A binder for this site faces a mixed chemical surface: an extended strand bearing both greasy and acidic side chains, next to a partly hydrophobic helix. It must satisfy backbone hydrogen bonds, cover nonpolar patches and accommodate charges all at once. The target is the hydrogenase maturation factor HypA from Actinomycetes, and the binder is a 91-residue miniprotein. Every structure and binding outcome here is computed, not measured.

Target sequence: MHELSICRAIIGIVTDHAGHGAVRSVNVRVGAMRQIVPDTLVYCWSLVTEGSELRGAQLCVEQVPATIRCRVCGQEHVLDAPIMLCPACDSADVTLVSGDEFLVTSLELEEV

Starting binder, the initial lead: RRRRIHIELSILILEIPFNGGGEYYFYVELDGNLDERKREKIKKELEEIFKENKEDASDDDWNEKFEEAFEEFAEKHKDEFEDIFRKFIIK

Predicted starting complex, target first:
């Protein structure tokens, strides 16, 4: 499962950065072009963390919209679907401005 | 008391098809938020390197072959990537 492997990667990052603090939450930003369903990623996170020190840590997923710039009409467009095509002129001559991100941005820790 | 640690890691996901229709996933951690063109260039070059080496690999060998491929790529582009933290996770 693609999402399970991603969650294991996130665990590695979190473990490397948490130090001695108890991890309360993990914040990630995921581009819409990644075709990752946030609820599925959160569910997979709960499965892979259940038997570890991260049990109960919350995965908070922010989805970043896919935005393209059309080289033919020169405008930026937010895409409704992961299709590299200008919605105004149907040109495939487009570049991706945003929406291909996968970032682990921050951890929230709880200390005594 | 709560505190927040800021991490700025981009995860590059490589999907490498096997003969016989399966896929193998590689995850490369890059420090900072690289622009999309640079990330795509890295992705394509690493995919080409892995395609050249995958026929001889078992699951036990993929970590070493991926590390060798990544080191070869990093040497080729060292002026661009010398300050970028590189870490990869292999399934």
């Amino acid at each position: 499962m693609h999402e399970l492997s991603i969650c294991r990667a996130i665990i590695g990052i979190v473990t490397d950065h948490a130090g001695h603090g108890a991890v309360r939450s993990v914040n990630v930003r995921v581009g819409a072009m990644r075709q990752i369903v946030p609820d599925t990623l959160v569910y997979c996170w709960s499965l892979v963390t259940e038997g570890s020190e991260l049990r109960g840590a919350q995965l908070c997923v922010e989805q970043v919209p896919a935005t393209i710039r059309c080289r033919v009409c020169g405008q930026e467009h937010v895409l409704d679907a992961p299709i590299m095509l200008c919605p105004a002129c149907d040109s495939a001559d487009v570049t991706l401005v945003s929406g291909d991100e996968f970032l682990v941005t921050s951890l929230e820790l709880e200390e005594v | 008391r709560r505190r927040r640690i800021h991490i700025e890691l981009s995860i590059l996901i490589l999907e490498i098809p096997f003969n016989g229709g399966g896929e193998y996933y590689f995850y490369v951690e890059l420090d900072g938020n690289l622009d999309e063109r640079k990330r795509e260039k890295i992705k394509k070059e690493l995919e080409e390197i892995f395609k050249e080496n995958k026929e001889d690999a078992s699951d036990d060998d993929w970590n070493e072959k991926f590390e060798e491929a990544f080191e070869e790529f990093a040497e080729k582009h060292k002026d661009e990537f010398e300050d970028i933290f590189r870490k990869f996770i292999i399934k």

All mutations are in the binder, and each variant is built from and compared with the current lead.

## Variant 1

Problem: Loop residue Arg2 rests against target Arg24. In strand 1, Ile5 packs on target Leu109 and pairs its backbone with Leu107, while Ile89 in strand 4 touches target Ala9. What do R2I, I5K and I89V do together?

Solution: Affinity is expected to stay about the same, so the lead stands. Ile2 packs on target Arg24, Glu108 and Glu110, and Lys5 reaches target His17, but Val89 makes little contact. Gains and losses may cancel.

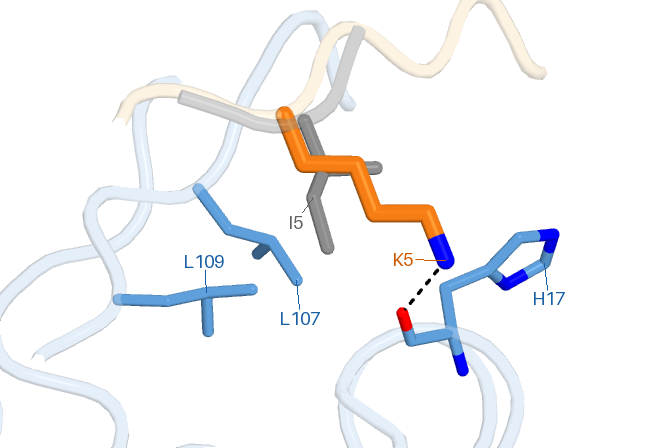
I5K near target His17, Leu107 and Leu109, with the old side chain gray, the new one orange and target residues blue. In every panel, a dashed line is a polar contact in that particular model; a bond that most other predictions lack is treated as absent in the text.

## Variant 2

Problem: Ile5 lies against target Leu109 and hydrogen-bonds to the Leu107 backbone. What happens with I5K alone?

Solution: This mutation is expected to enhance affinity and is carried forward. Lys5 forms a salt bridge with target Glu111, and its backbone now pairs with Leu109. The strand has slipped into a new register, which probably suits a long side chain with a polar tip.

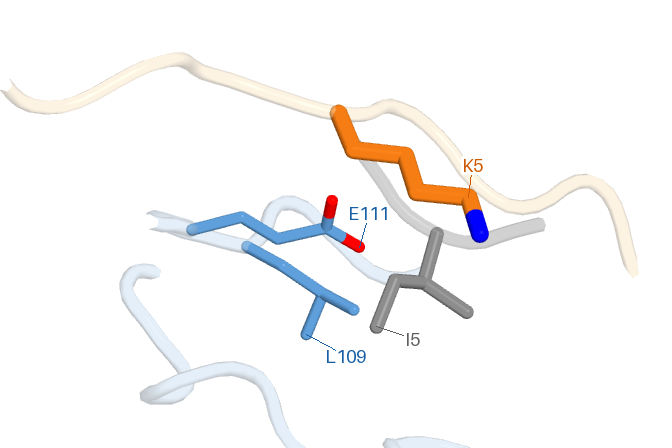
I5K, with the old binder overlaid, beside target Leu109 and Glu111.

## Variant 3

Problem: Arg4 in strand 1 sits near the like-charged target Arg24, and Lys43 in helix 1 grazes target Asp100. How do R4A and K43D fare?

Solution: The pair is expected to reduce affinity. No reliable bound arrangement emerges. Asp43 might repel target Asp100, or the long Arg4 side chain might be missed.

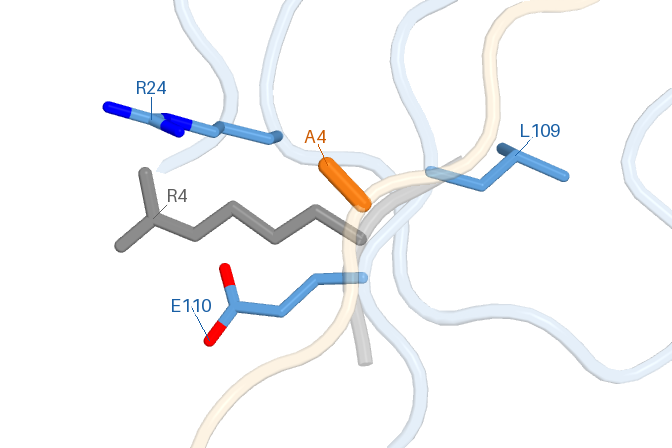
R4A with target Arg24, Leu109 and Glu110.

## Variant 4

Problem: His6 in strand 1 hydrogen-bonds to target Glu108. In strand 2, Ile11 packs on target Ile13 and His17, and Glu15 engages target His2 and Arg34. What follows from H6N, I11L and E15L?

Solution: Reduced affinity is expected. The binder's placement becomes uncertain. Lost polar contacts or altered hydrophobic packing could be responsible, but the mutations cannot be separated.

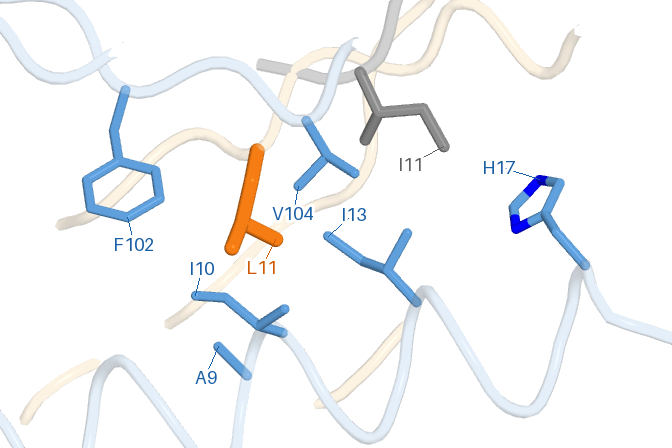
I11L overlaid on the lead's pose, among target Ile13, His17, Phe102 and Val104.

## Variant 5

Problem: Arg2 only brushes target Glu110 and Glu111, and Leu14 in strand 2 has no lasting target contact. What is the effect of R2N with L14F?

Solution: Together they are expected to enhance affinity, and both enter the lead. Asn2 hydrogen-bonds to target Glu110, while Phe14 stays clear of the target. The binder's Tyr25 and Tyr27 also resettle on the target helix. Either mutation could be behind the gain.

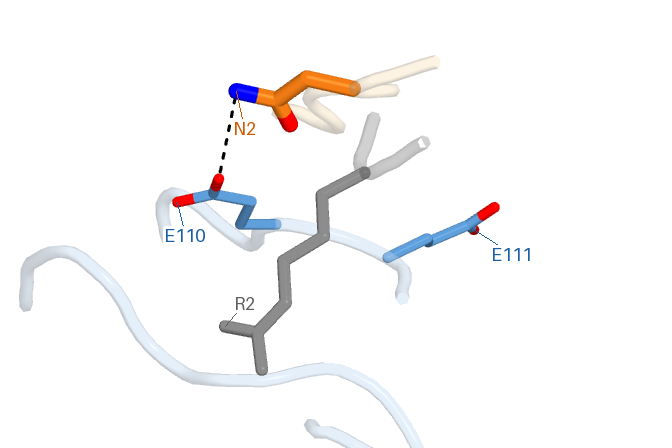
R2N beside target Glu110 and Glu111.

## Variant 6

Problem: His6 packs against target Glu108 and hydrogen-bonds to it. What does H6D do?

Solution: It is expected to reduce affinity sharply. No dependable complex is predicted. A likely reason is that aspartate replaces a hydrogen-bonding partner with a negative charge facing another carboxylate.

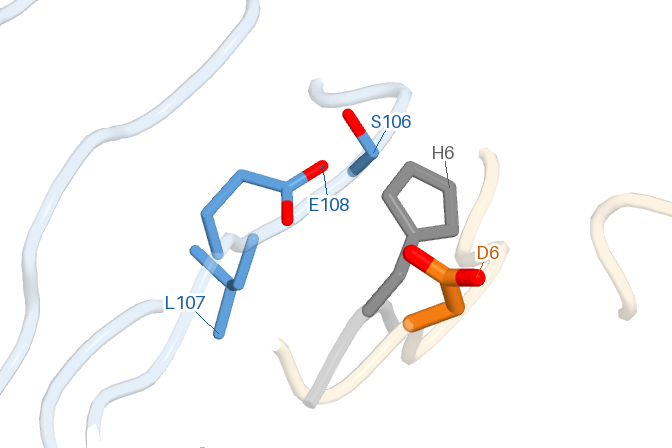
H6D overlaid on the lead's pose, near target Ser106, Leu107 and Glu108.

## Variant 7

Problem: The binder's Ile13, in strand 2, packs on target Ile13 and Phe102. Tyr27 in strand 3 contacts target Ile13 and Asp16, and Arg39 in helix 1 leans on target Leu103. What comes of I13T, Y27E and R39T?

Solution: A large reduction in affinity is expected. The model finds no convincing pose. All three mutations strip away nonpolar surface that covered the target, and Glu27 may also repel target Asp16.

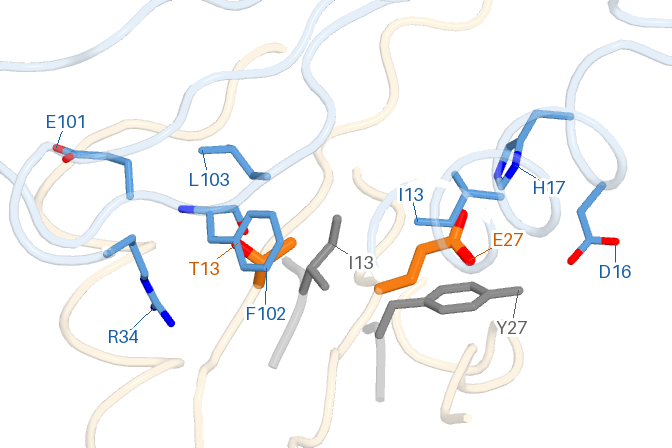
I13T and Y27E overlaid on the lead's pose, near target Ile13, Asp16 and Phe102.

## Variant 8

Problem: Arg4 packs against target Arg24 despite their shared charge. How does R4I fare?

Solution: Affinity is expected to fall steeply. Ile4 makes only glancing contact, the binder shifts, and its backbone bonds to target Leu107, Leu109 and Glu111 are lost or rearranged. Arginine apparently helps hold the strand register, outweighing any repulsion.

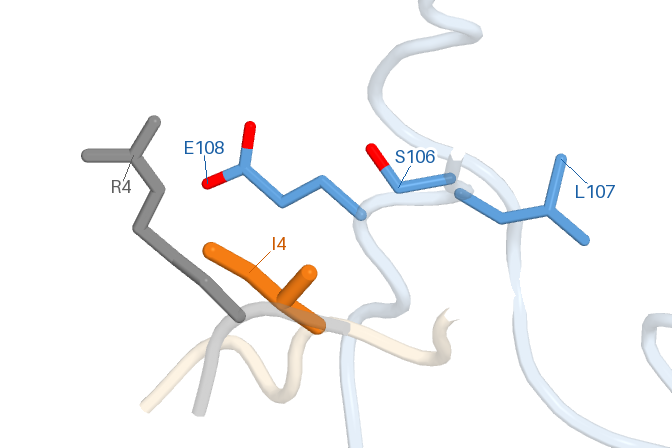
R4I, with the old binder overlaid, near target Ser106, Leu107 and Glu108.

## Variant 9

Problem: In the current lead, Lys5 holds target Leu109 only through the backbone. What changes with K5R?

Solution: Expected affinity is essentially unchanged, and lysine stays. Arg5 keeps the backbone bond, packs on target Leu109 and forms a salt bridge with Glu111. That charge pair seems to add little, perhaps because water competes for it.

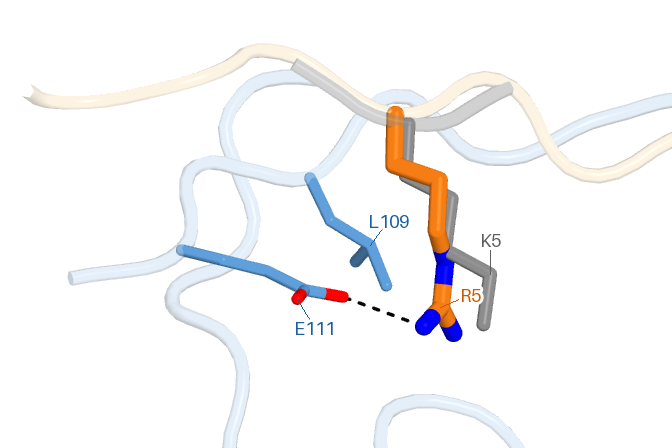
K5R with target Leu109 and Glu111.

## Variant 10

Problem: Glu15 hydrogen-bonds to target His2, Glu29 in strand 3 does so to target His17, and Ile89 touches target Ala9. What results from E15L, E29K and I89A?

Solution: The combination is expected to reduce affinity. Leu15 packs on target Ile6 and Phe102, Lys29 merely rests on target His17, and Ala89 loses contact. The added packing may not repay the lost histidine hydrogen bonds.

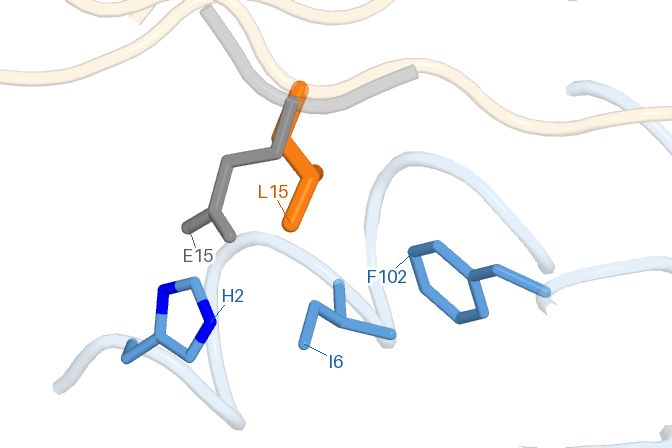
E15L among target His2, Ile6 and Phe102.

## Variant 11

Problem: Lys5 pairs with the target Leu109 backbone, and Tyr25 in strand 3 covers target Ser5, Ile6 and Ala9. What do K5Y and Y25F do?

Solution: Little change in affinity is expected, so neither is kept. Tyr5 retains the pairing and packs on target Leu109 and Glu111. Phe25 covers the same patch as before, suggesting that the ring matters more than the hydroxyl.

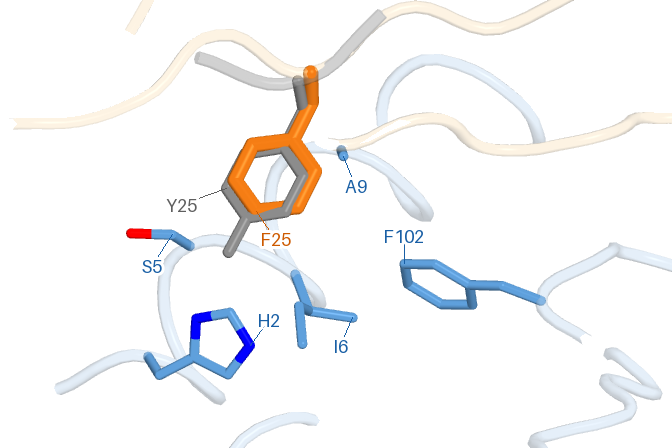
Y25F against target Ser5, Ile6 and Ala9.

## Variant 12

Problem: His6 hydrogen-bonds to target Glu108, and Glu29 to target His17. What happens with H6N and E29V?

Solution: These mutations are expected to reduce affinity. Asn6 barely reaches the target, Val29 packs on target Ile13, and the strand pairing shifts. The lost hydrogen bonds may have helped position the binder.

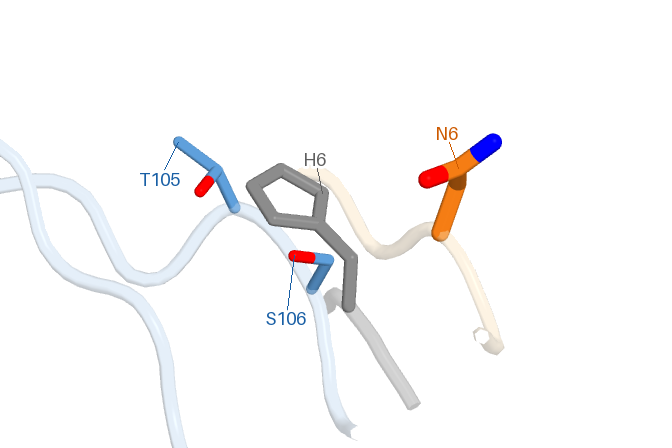
H6N, with the old binder overlaid, near target Thr105 and Ser106.

## Variant 13

Problem: Lys5 makes a backbone hydrogen bond to target Leu109. What does the reversion K5I do?

Solution: A much reduced affinity is expected. The binder has no well-defined placement. Since lysine, arginine and tyrosine all fit here, charge is unlikely to be the whole explanation. Short, beta-branched isoleucine may suit this register poorly.

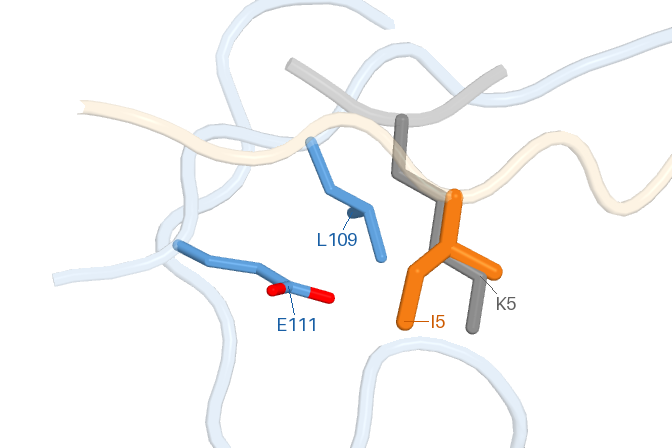
K5I overlaid on the lead's pose, beside target Leu109 and Glu111.

## Variant 14

Problem: Ile7 in strand 1 pairs with target Leu107 and packs on Leu109, while Glu15 hydrogen-bonds to target His2. How do I7V and E15S fare?

Solution: They are expected to reduce affinity greatly. Val7 keeps the same partners, but Ser15 loses target His2, which the binder's Glu23 picks up. Position 15 is a plausible cause, though the contacts hardly explain so large a drop.

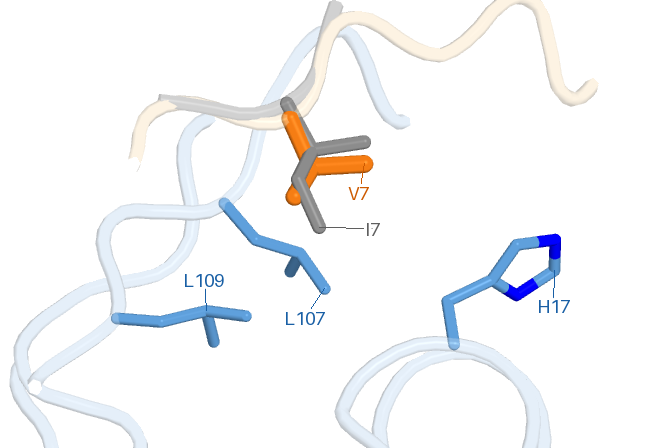
I7V near target His17, Leu107 and Leu109.

## Variant 15

Problem: Glu8 in strand 1 skims target Thr105 and Ser106, and Phe85 in strand 4 skims target Asp16 and His17. Tyr27 packs on target Ile13 and hydrogen-bonds to Asp16. What follows from E8N, Y27F and F85S?

Solution: Enhanced affinity is expected, and all three join the lead. Phe27 packs on target Ala9 and Ile13, while Asn8 and Ser85 remain peripheral. The binder's Ile7 and Ile11 gain contact with target Leu107 and Val104, respectively. Snugger hydrophobic packing may explain the gain, though no single mutation can be credited.

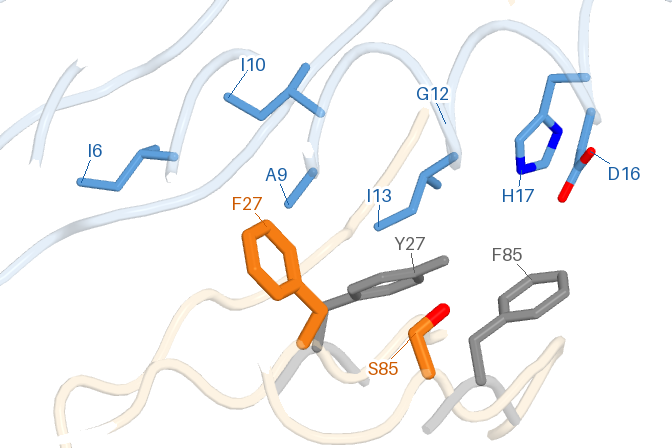
Y27F and F85S near target Ala9, Ile13, Asp16 and His17.

## Variant 16

Problem: Tyr25 packs on target Ile6, while its neighbor Phe26 makes no steady target contact. What is the effect of Y25D with F26V?

Solution: Affinity is expected to decline. Asp25 hydrogen-bonds to target Ser5, Val26 remains out of contact, and the binder moves. A small carboxylate probably cannot replace a ring over target Ile6, and F26V might also disturb the binder's fold.

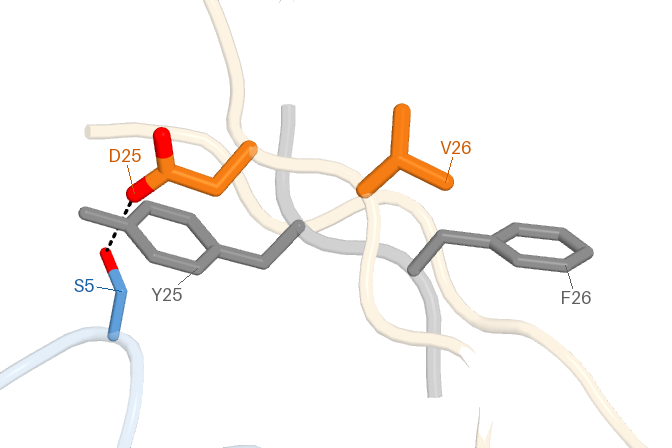
Y25D and F26V, with the old binder overlaid, and target Ser5.

## Variant 17

Problem: Neither His77, in a loop, nor Glu82, in strand 4, has a persistent target contact. What do H77Y and E82R do?

Solution: The pair is expected to enhance affinity and is carried forward. Neither new residue engages the target, although the binder's Glu15 now contacts target His2 and Phe102. Any effect is presumably indirect, and the contacts leave its cause unclear.

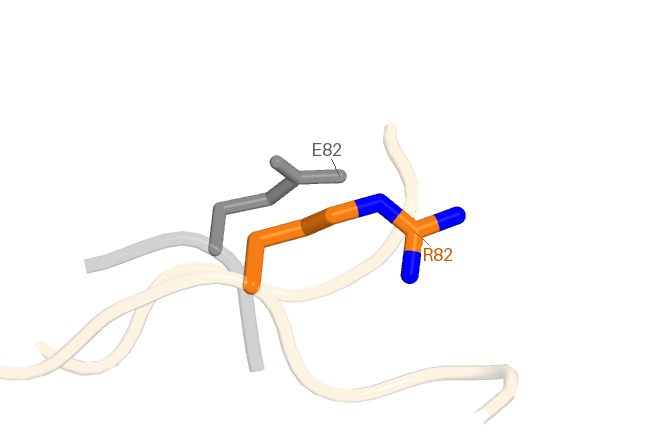
E82R, with no target residue close enough to be drawn.

## Variant 18

Problem: Asn2 now just grazes target Glu111, and Tyr25 hydrogen-bonds to target His2 while packing on Ile6. What comes of N2I and Y25D?

Solution: The variant is expected to reduce affinity markedly. Ile2 packs on target Arg24 and Glu108, and Asp25 keeps the bond to target His2 but leaves Ile6. The pose shifts and Lys5 loses its backbone partner, so both the missing ring and a slipped register may contribute.

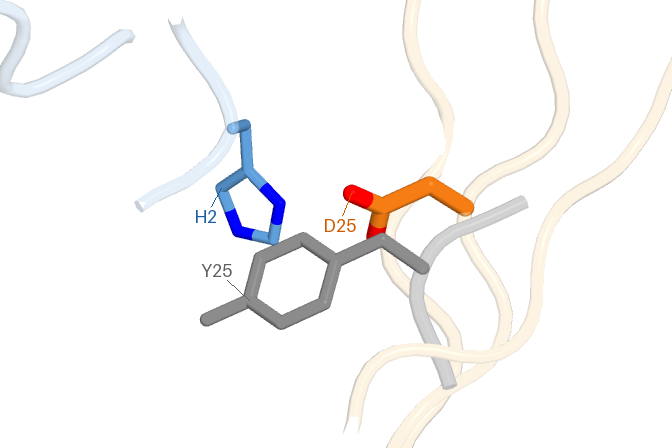
Y25D, with the old binder overlaid, beside target His2.

## What this target wants

The best design is variant 17, which carries R2N, I5K, E8N, L14F, Y27F, H77Y, E82R and F85S. Its interface is confidently modelled, and its predicted affinity is far better than the starting binder's.

Final sequence: RNRRKHINLSILIFEIPFNGGGEYYFFVELDGNLDERKREKIKKELEEIFKENKEDASDDDWNEKFEEAFEEFAEKYKDEFRDISRKFIIK

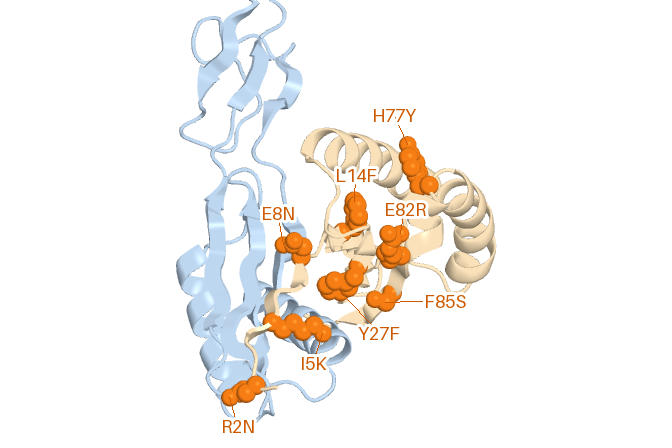
The final complex, with the target pale blue, the binder pale orange and the mutated side chains as orange spheres.

The predictions favor backbone pairing from binder positions 3 to 13 along the target strand from Glu111 to Phe102. Arginine at 4 and histidine at 6, both near target Glu108, appear to support that pairing, as does lysine, arginine or tyrosine at 5.

They also favor hydrophobic side chains at 7, 9, 11 and 13, covering target Phe102, Val104, Leu107 and Leu109, and aromatic rings at 25 and 27 over target Ile6, Ala9 and Ile13. Glutamates at 15 and 29, bonding to target His2 and His17, look worth keeping, although they were only changed alongside other residues.

The clearest things to avoid are isoleucine at 4 or 5 and aspartate at 6. With less certainty, the predictions also disfavor acidic residues at 25, 27 or 43.